# Editing a minibinder against a propeller protein

The target is a two component regulator propeller from the Terrabacteria group, possibly a single domain of the protein. All structures and outcomes here are computed predictions, untested by experiment.

Target sequence: MTESPLARQPTHYLTRNALRVVFNQYLQAEDDIPTISWETITTREGLPHNWIYDLFQDSHSRIWVGTWGGGLACYQSGNWRVFTTKNGLHSNEVTCIREDSAGKIWIATDNGLNVMDGDRITDAGLFGKSLLTIAFDQVGTLWTGCWRAAQSGGGLIRFIGGAWETFTTQDNLPGLEILKVFSDSQGRIWIGTYEQGVGAGVGCYDGHHWQKYTSRDGLVNDCVYSMFEDPSGNMWFGTIGGVSIYDAKTWHSLTVSDGLIDNRVYSMLIDSHKKMWFGTEGGISRFDGQKWISYTKKDGLVENLVRTIIETSEGNLWFGTYPYARGLGGISIAGYQSIKSLPDRVLDLLPEPPAPPKLLPGDGIGPETQEN

Starting binder: DEEFEEEFERVKRKKFRLRLKLIFKIYIPDPDDEDDSEEVTEADYERHAELKAEYIALEKIREERE

The 66-residue binder uses two helices and the loop between them. Helix 1 lays hydrophobic side chains against target aromatics, including Trp51, Trp68 and Trp147, and offers positive charges to the target's Glu93 and Asp110. Helix 2 runs from the target's Arg148 to its Lys86.

Each variant is compared with the template, the best design so far. Edited residues belong to the binder, and their contact partners to the target.

## 1. Arg19 to Glu, Glu66 to Asn

Arg19 in helix 1 forms salt bridges with Glu93 and Asp110, hydrogen bonds to Ser130 and rests on Trp68. Terminal Glu66 pairs with Lys86. The edits are predicted to diminish binding sharply, leaving no reliable pose. Placing an acid beside two target acids probably causes repulsion, though losing the terminal salt bridge may contribute.

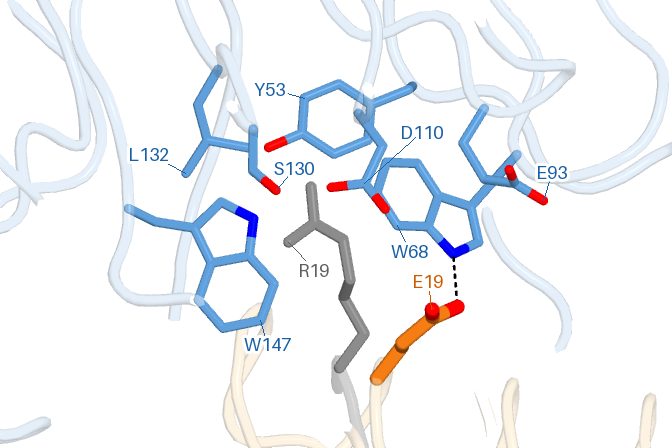
Arg19 to Glu near target Glu93 and Asp110, with the old side chain gray, the new one orange and target residues blue. The close-ups each come from a single predicted structure, whose polar contacts are dashed; some don't hold up in repeat predictions, and the text doesn't count them.

## 2. Ile23 to Trp, Glu42 to Tyr

Ile23 in helix 1 nestles against Leu132 and Trp147, while Glu42 in helix 2 pairs with Arg148. This variant is expected to be a much weaker binder, and its placement is uncertain. Tryptophan may crowd the space isoleucine fills, and tyrosine cannot replace the charge pair.

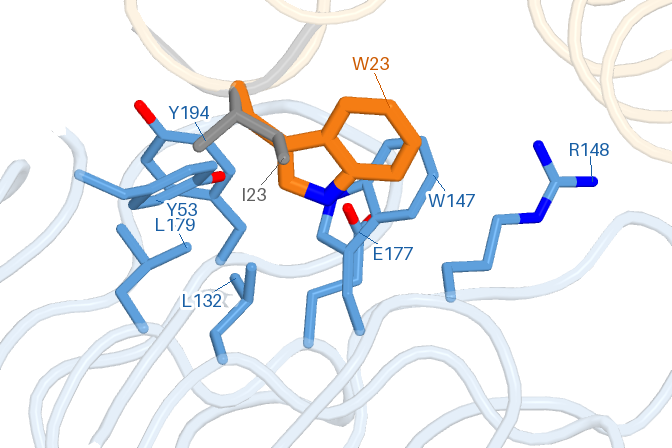
Ile23 to Trp, overlaid on the template's pose, near target Leu132 and Trp147.

## 3. Ile26 to Met, Glu63 to Lys

Loop residue Ile26 contacts Glu281 and Tyr324, and Glu63 in helix 2 lies against Lys86. Computed binding goes down, with no dependable pose. Lysine may repel Lys86, or flexible methionine may anchor the loop less well.

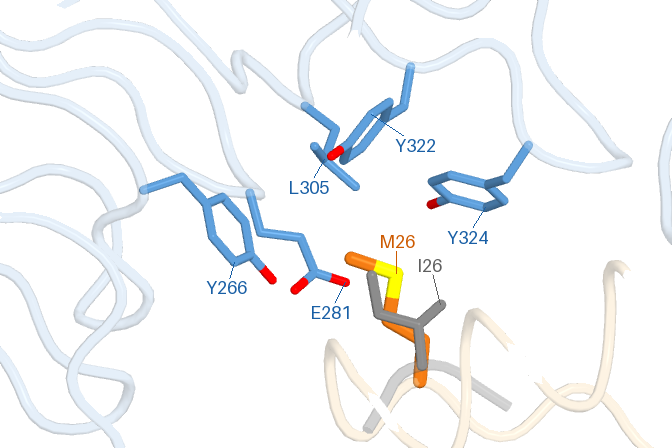
Ile26 to Met near target Glu281 and Tyr324.

## 4. His48 to Phe, Glu63 to Gln

His48 in helix 2 leans on Trp147, and Glu63 on Lys86. Predicted binding is essentially unchanged, so the template stays. Phe48 retains the ring contact, while Gln63 still touches Lys86 and hydrogen bonds to Thr85. Position 63 apparently does not require a negative charge.

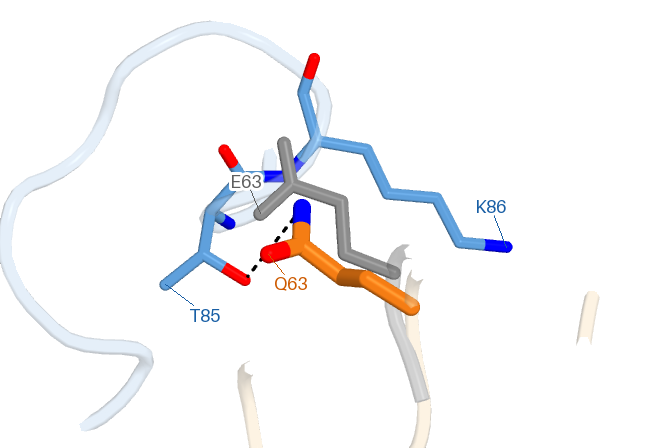
Glu63 to Gln beside target Thr85 and Lys86.

## 5. Arg19 to Ile, Lys52 to Ala

Arg19 bridges Glu93 and Asp110, and Lys52 in helix 2 hydrogen bonds to the backbones of Asp110 and Gly128. By the model, this variant is far less likely to bind, and no convincing pose emerges. Both replacements remove positive, hydrogen-bonding groups around Asp110, so either could be responsible.

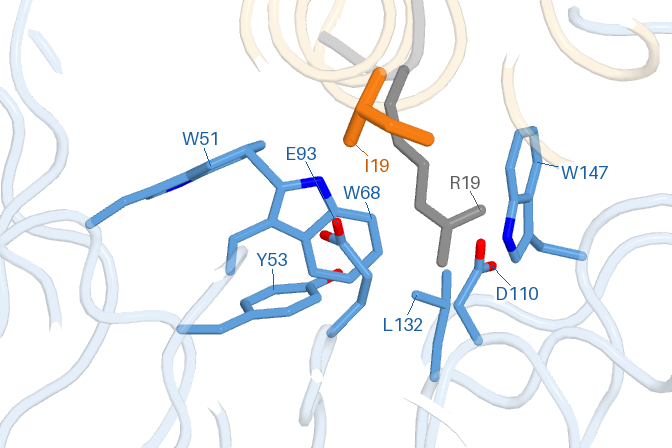
Arg19 to Ile near target Trp68, Glu93 and Asp110.

## 6. Lys52 to Leu

Here Lys52, with its bonds to the Asp110 and Gly128 backbones, changes alone. The variant underperforms in silico and cannot be placed reliably. Leucine offers hydrocarbon packing but no side-chain donor, suggesting that these target loops need lysine's amino group.

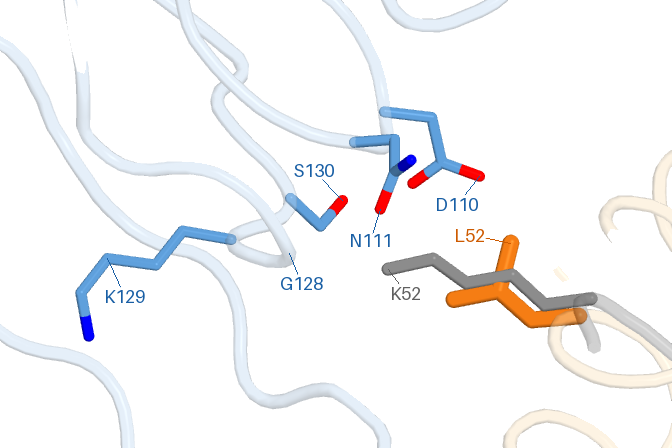
Lys52 to Leu near target Asp110 and Gly128.

## 7. Tyr55 to Asp

Tyr55 in helix 2 only grazes Gly69. The edit is predicted to diminish binding and leaves the pose uncertain. So faint a contact does not explain this. Aspartate's poor helix propensity or its charge near an acidic patch might.

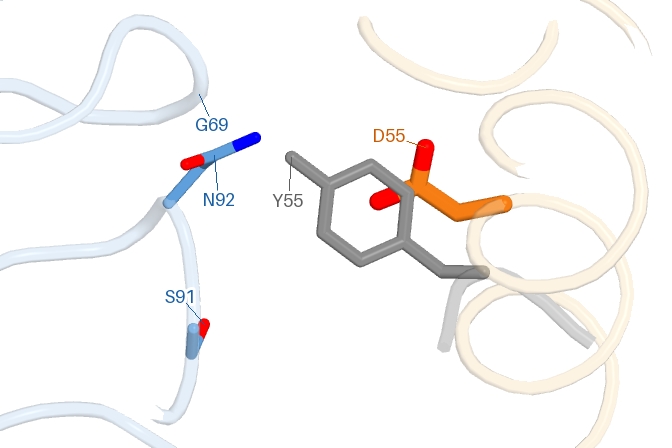
Tyr55 to Asp near target Gly69 and Asn92.

## 8. Arg19 to Gln, Ile23 to Phe

Arg19 pairs with Glu93 and Asp110, and Ile23 fits against Leu132 and Trp147 one helical turn along. Computed binding goes down steeply, without a trustworthy pose. Glutamine can hydrogen bond but cannot form salt bridges, and phenylalanine may be too bulky. Their effects cannot be separated.

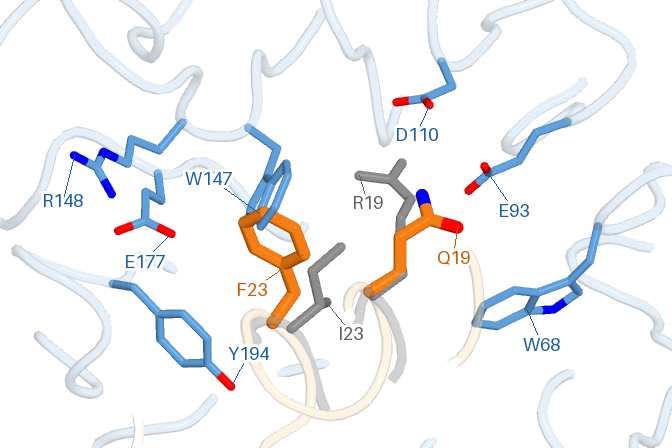
Arg19 to Gln and Ile23 to Phe, overlaid on the template's pose, near target Glu93, Asp110 and Trp147.

## 9. Phe16 to Ile, Arg19 to Lys

Phe16 in helix 1 covers Trp68 and Gly69, while Arg19 engages Glu93, Asp110 and Ser130. The pair is predicted to boost binding, and both edits enter the template.

Ile16 now touches Trp51 as well as Trp68. Lys19 preserves both salt bridges and the hydrogen bond, and also meets Trp147. Elsewhere, binder Ile26 gains target Leu305 and Tyr322. Keeping the charge while adjusting the packing plausibly helps, though neither edit is tested alone.

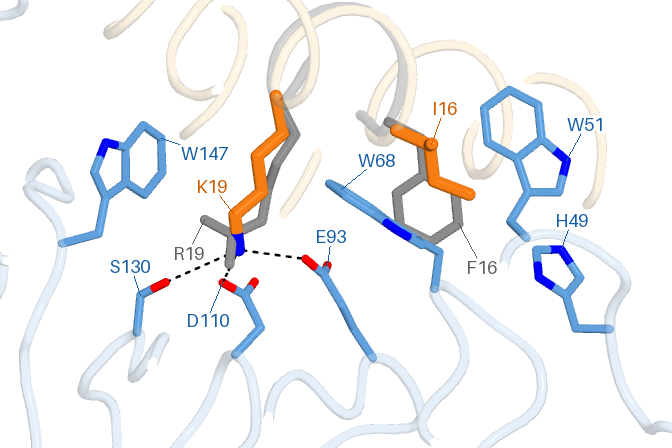
Phe16 to Ile and Arg19 to Lys among target Trp51, Trp68, Glu93 and Asp110.

## 10. Ile16 to Leu, Lys25 to Leu

Ile16 contacts Trp51 and Trp68. In the loop, Lys25 lies along Tyr194 and Ile240 and hydrogen bonds to the Gly197 backbone. The result is expected to be a weaker binder. Leu16 keeps both partners, whereas Leu25 keeps only Tyr194, making position 25 the likelier cause.

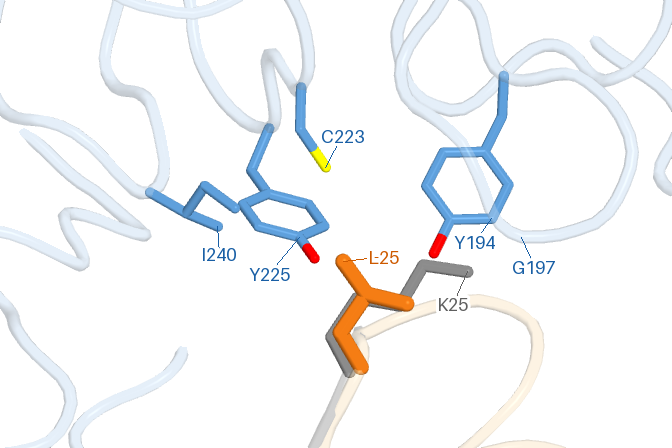
Lys25 to Leu near target Tyr194, Gly197 and Ile240.

## 11. Lys12 to Arg, Leu22 to His

In helix 1, Lys12 touches Gly69 and Leu22 rests on Trp147. The variant badly underperforms in silico, with no settled pose. Polar histidine may cover the tryptophan less well than leucine, although a contribution from arginine cannot be excluded.

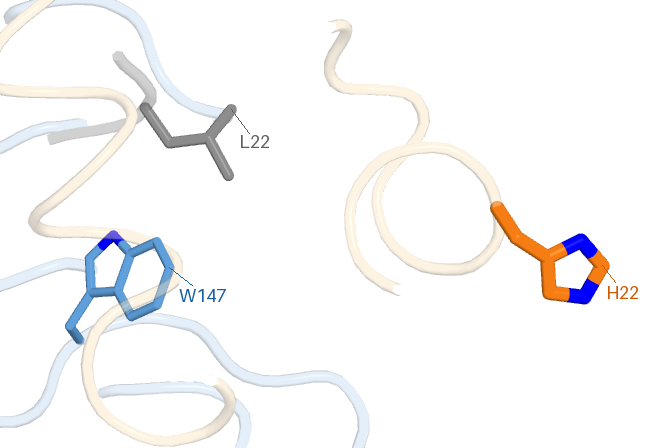
Leu22 to His, overlaid on the template's pose, beside target Trp147.

## 12. Lys25 to Gly

This edit removes the side chain that reaches Tyr194, Ile240 and Gly197. Binding is less likely, by the model. Gly25 merely brushes Tyr194 and Tyr225, and may loosen the loop. Together with the leucine variant, this suggests that both lysine's length and its polar tip matter.

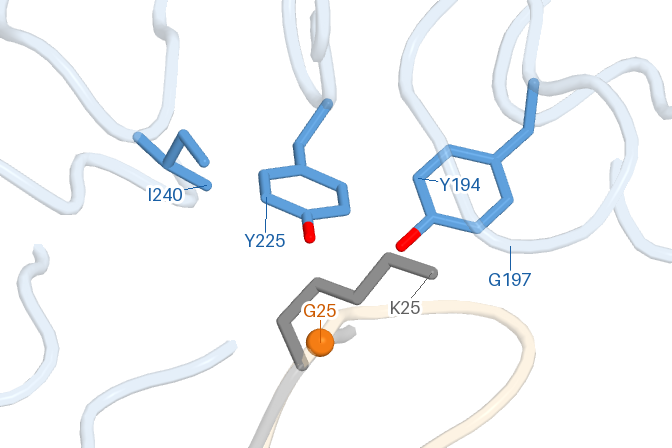
Lys25 to Gly near target Tyr194, Gly197 and Ile240.

## 13. Lys12 to Gly, Phe24 to Trp

Lys12 contacts Gly69, while Phe24, at the end of helix 1, sits among Tyr53, Trp68, Tyr225, Tyr266 and Arg307. Computed binding goes down heavily, and the pose becomes unreliable. Tryptophan may overfill this aromatic pocket, and glycine may destabilize the helix.

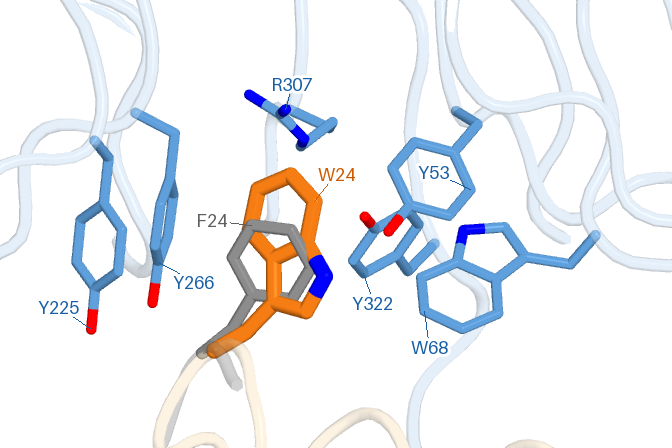
Phe24 to Trp, overlaid on the template's pose, among target Trp68, Tyr225, Tyr266 and Arg307.

## 14. Lys15 to His, Glu59 to Ser

Lys15 in helix 1 forms a salt bridge with Glu93, and Glu59 in helix 2 hydrogen bonds to Asn92. A much weaker binder is expected. His15 makes only a hydrogen bond to Glu93, Ser59 has no lasting contact, and binder Lys19 loses its bond to target Ser130. Shorter, largely neutral side chains probably weaken this polar network.

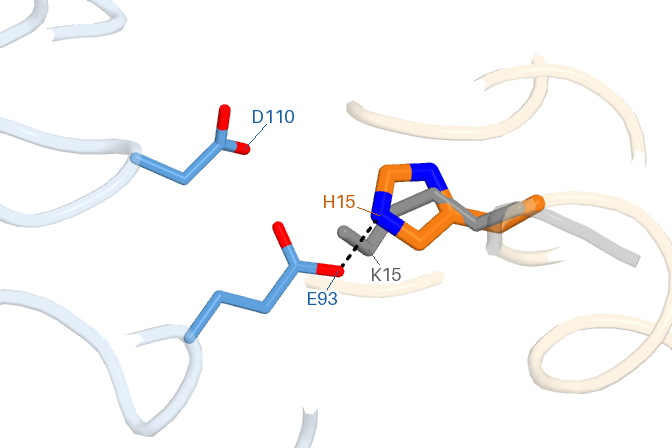
Lys15 to His near target Glu93 and Asp110.

## 15. Asp32 to Glu

Loop residue Asp32 has no persistent contact with the target. The variant outperforms the template in silico and replaces it.

Glu32 makes no steady contact either, so direct interactions do not explain the gain. Elsewhere, binder Lys19 trades Ser130 for Tyr53, while binder Tyr45 and Lys52 gain hydrogen bonds to the Gly197 backbone and Ser130, respectively. Binder Ile26 loses Leu305 and Tyr322. The loop may be seating the helices slightly differently.

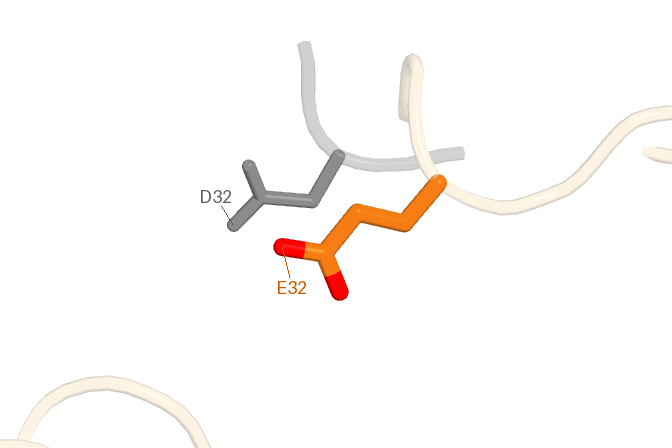
Asp32 to Glu, with no target residue close enough to draw.

## 16. Ile16 to Val, Tyr45 to Asp

Ile16 touches Trp51 and Trp68. Tyr45 in helix 2 lies against Trp147 and Arg148 and hydrogen bonds to Glu177 and the Gly197 backbone. These edits are predicted to diminish binding greatly, and no firm pose is found. Aspartate sacrifices the ring and may repel Glu177, while smaller valine may also loosen the packing.

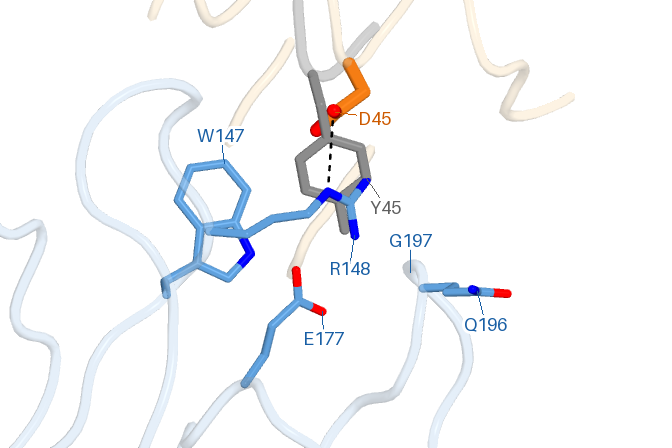
Tyr45 to Asp near target Trp147, Arg148 and Glu177.

## 17. Lys12 to Trp, His48 to Tyr

Lys12 only skims His49 and Gly69, and His48 leans on Trp147. Computed binding goes up, and both edits are kept.

Trp12 packs against His49, Trp51 and Trp68, and hydrogen bonds to the Trp68 backbone. Tyr48 retains Trp147 and adds a hydrogen bond to Asp110, which phenylalanine's side chain could not provide. Each ring combines packing with a polar bond, so both may contribute.

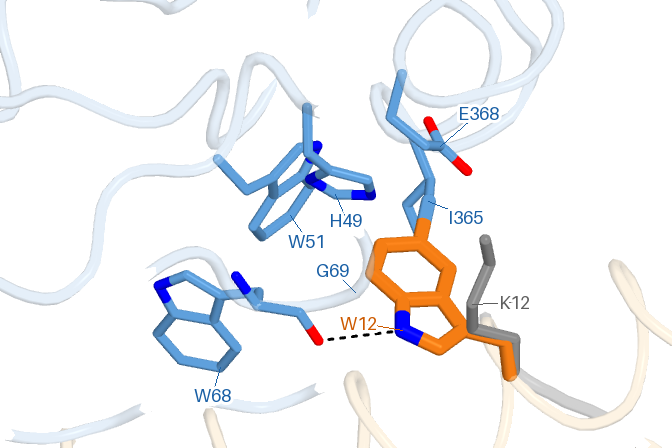
Lys12 to Trp beside target His49, Trp51 and Trp68.

## What this target wants

The best design is variant 17, which carries Trp12, Ile16, Lys19, Glu32 and Tyr48. It has a confidently modelled interface and is expected to be a much stronger binder than the start.

Final binder: DEEFEEEFERVWRKKIRLKLKLIFKIYIPDPEDEDDSEEVTEADYERYAELKAEYIALEKIREERE

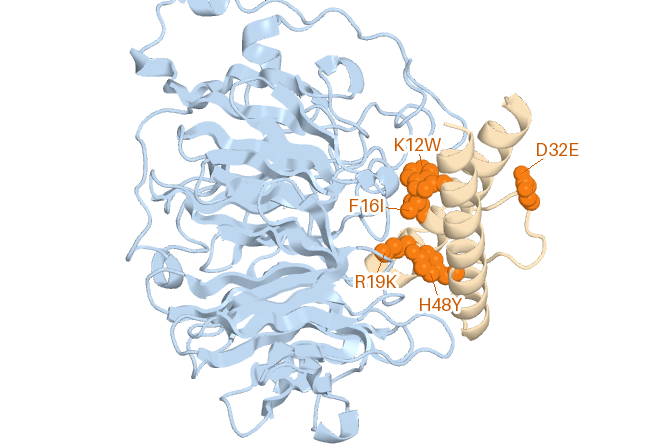
The final complex, with the target pale blue, the binder pale orange and side chains that differ from the start as orange spheres.

The predictions favor a hydrophobic face on helix 1. Binder Trp12, Ile16 and Leu20 cover target Trp51 and Trp68, binder Leu22 and Ile23 meet target Trp147, and binder Phe24 fills the aromatic pocket. On helix 2, they favor tyrosines at 45 and 48, which both pack and hydrogen bond.

They also favor positive charges at binder positions 15 and 19, facing target Glu93 and Asp110, and lysines at 25 and 52 to reach the target's backbone. Glu32 is preferred for unclear reasons.

The changes to avoid appear to be removing those charges, enlarging binder residues 23 or 24, and replacing binder Tyr45 or Tyr55 with aspartate. Most were tested only alongside another edit, so the firmest evidence concerns Lys25, Lys52 and Tyr55.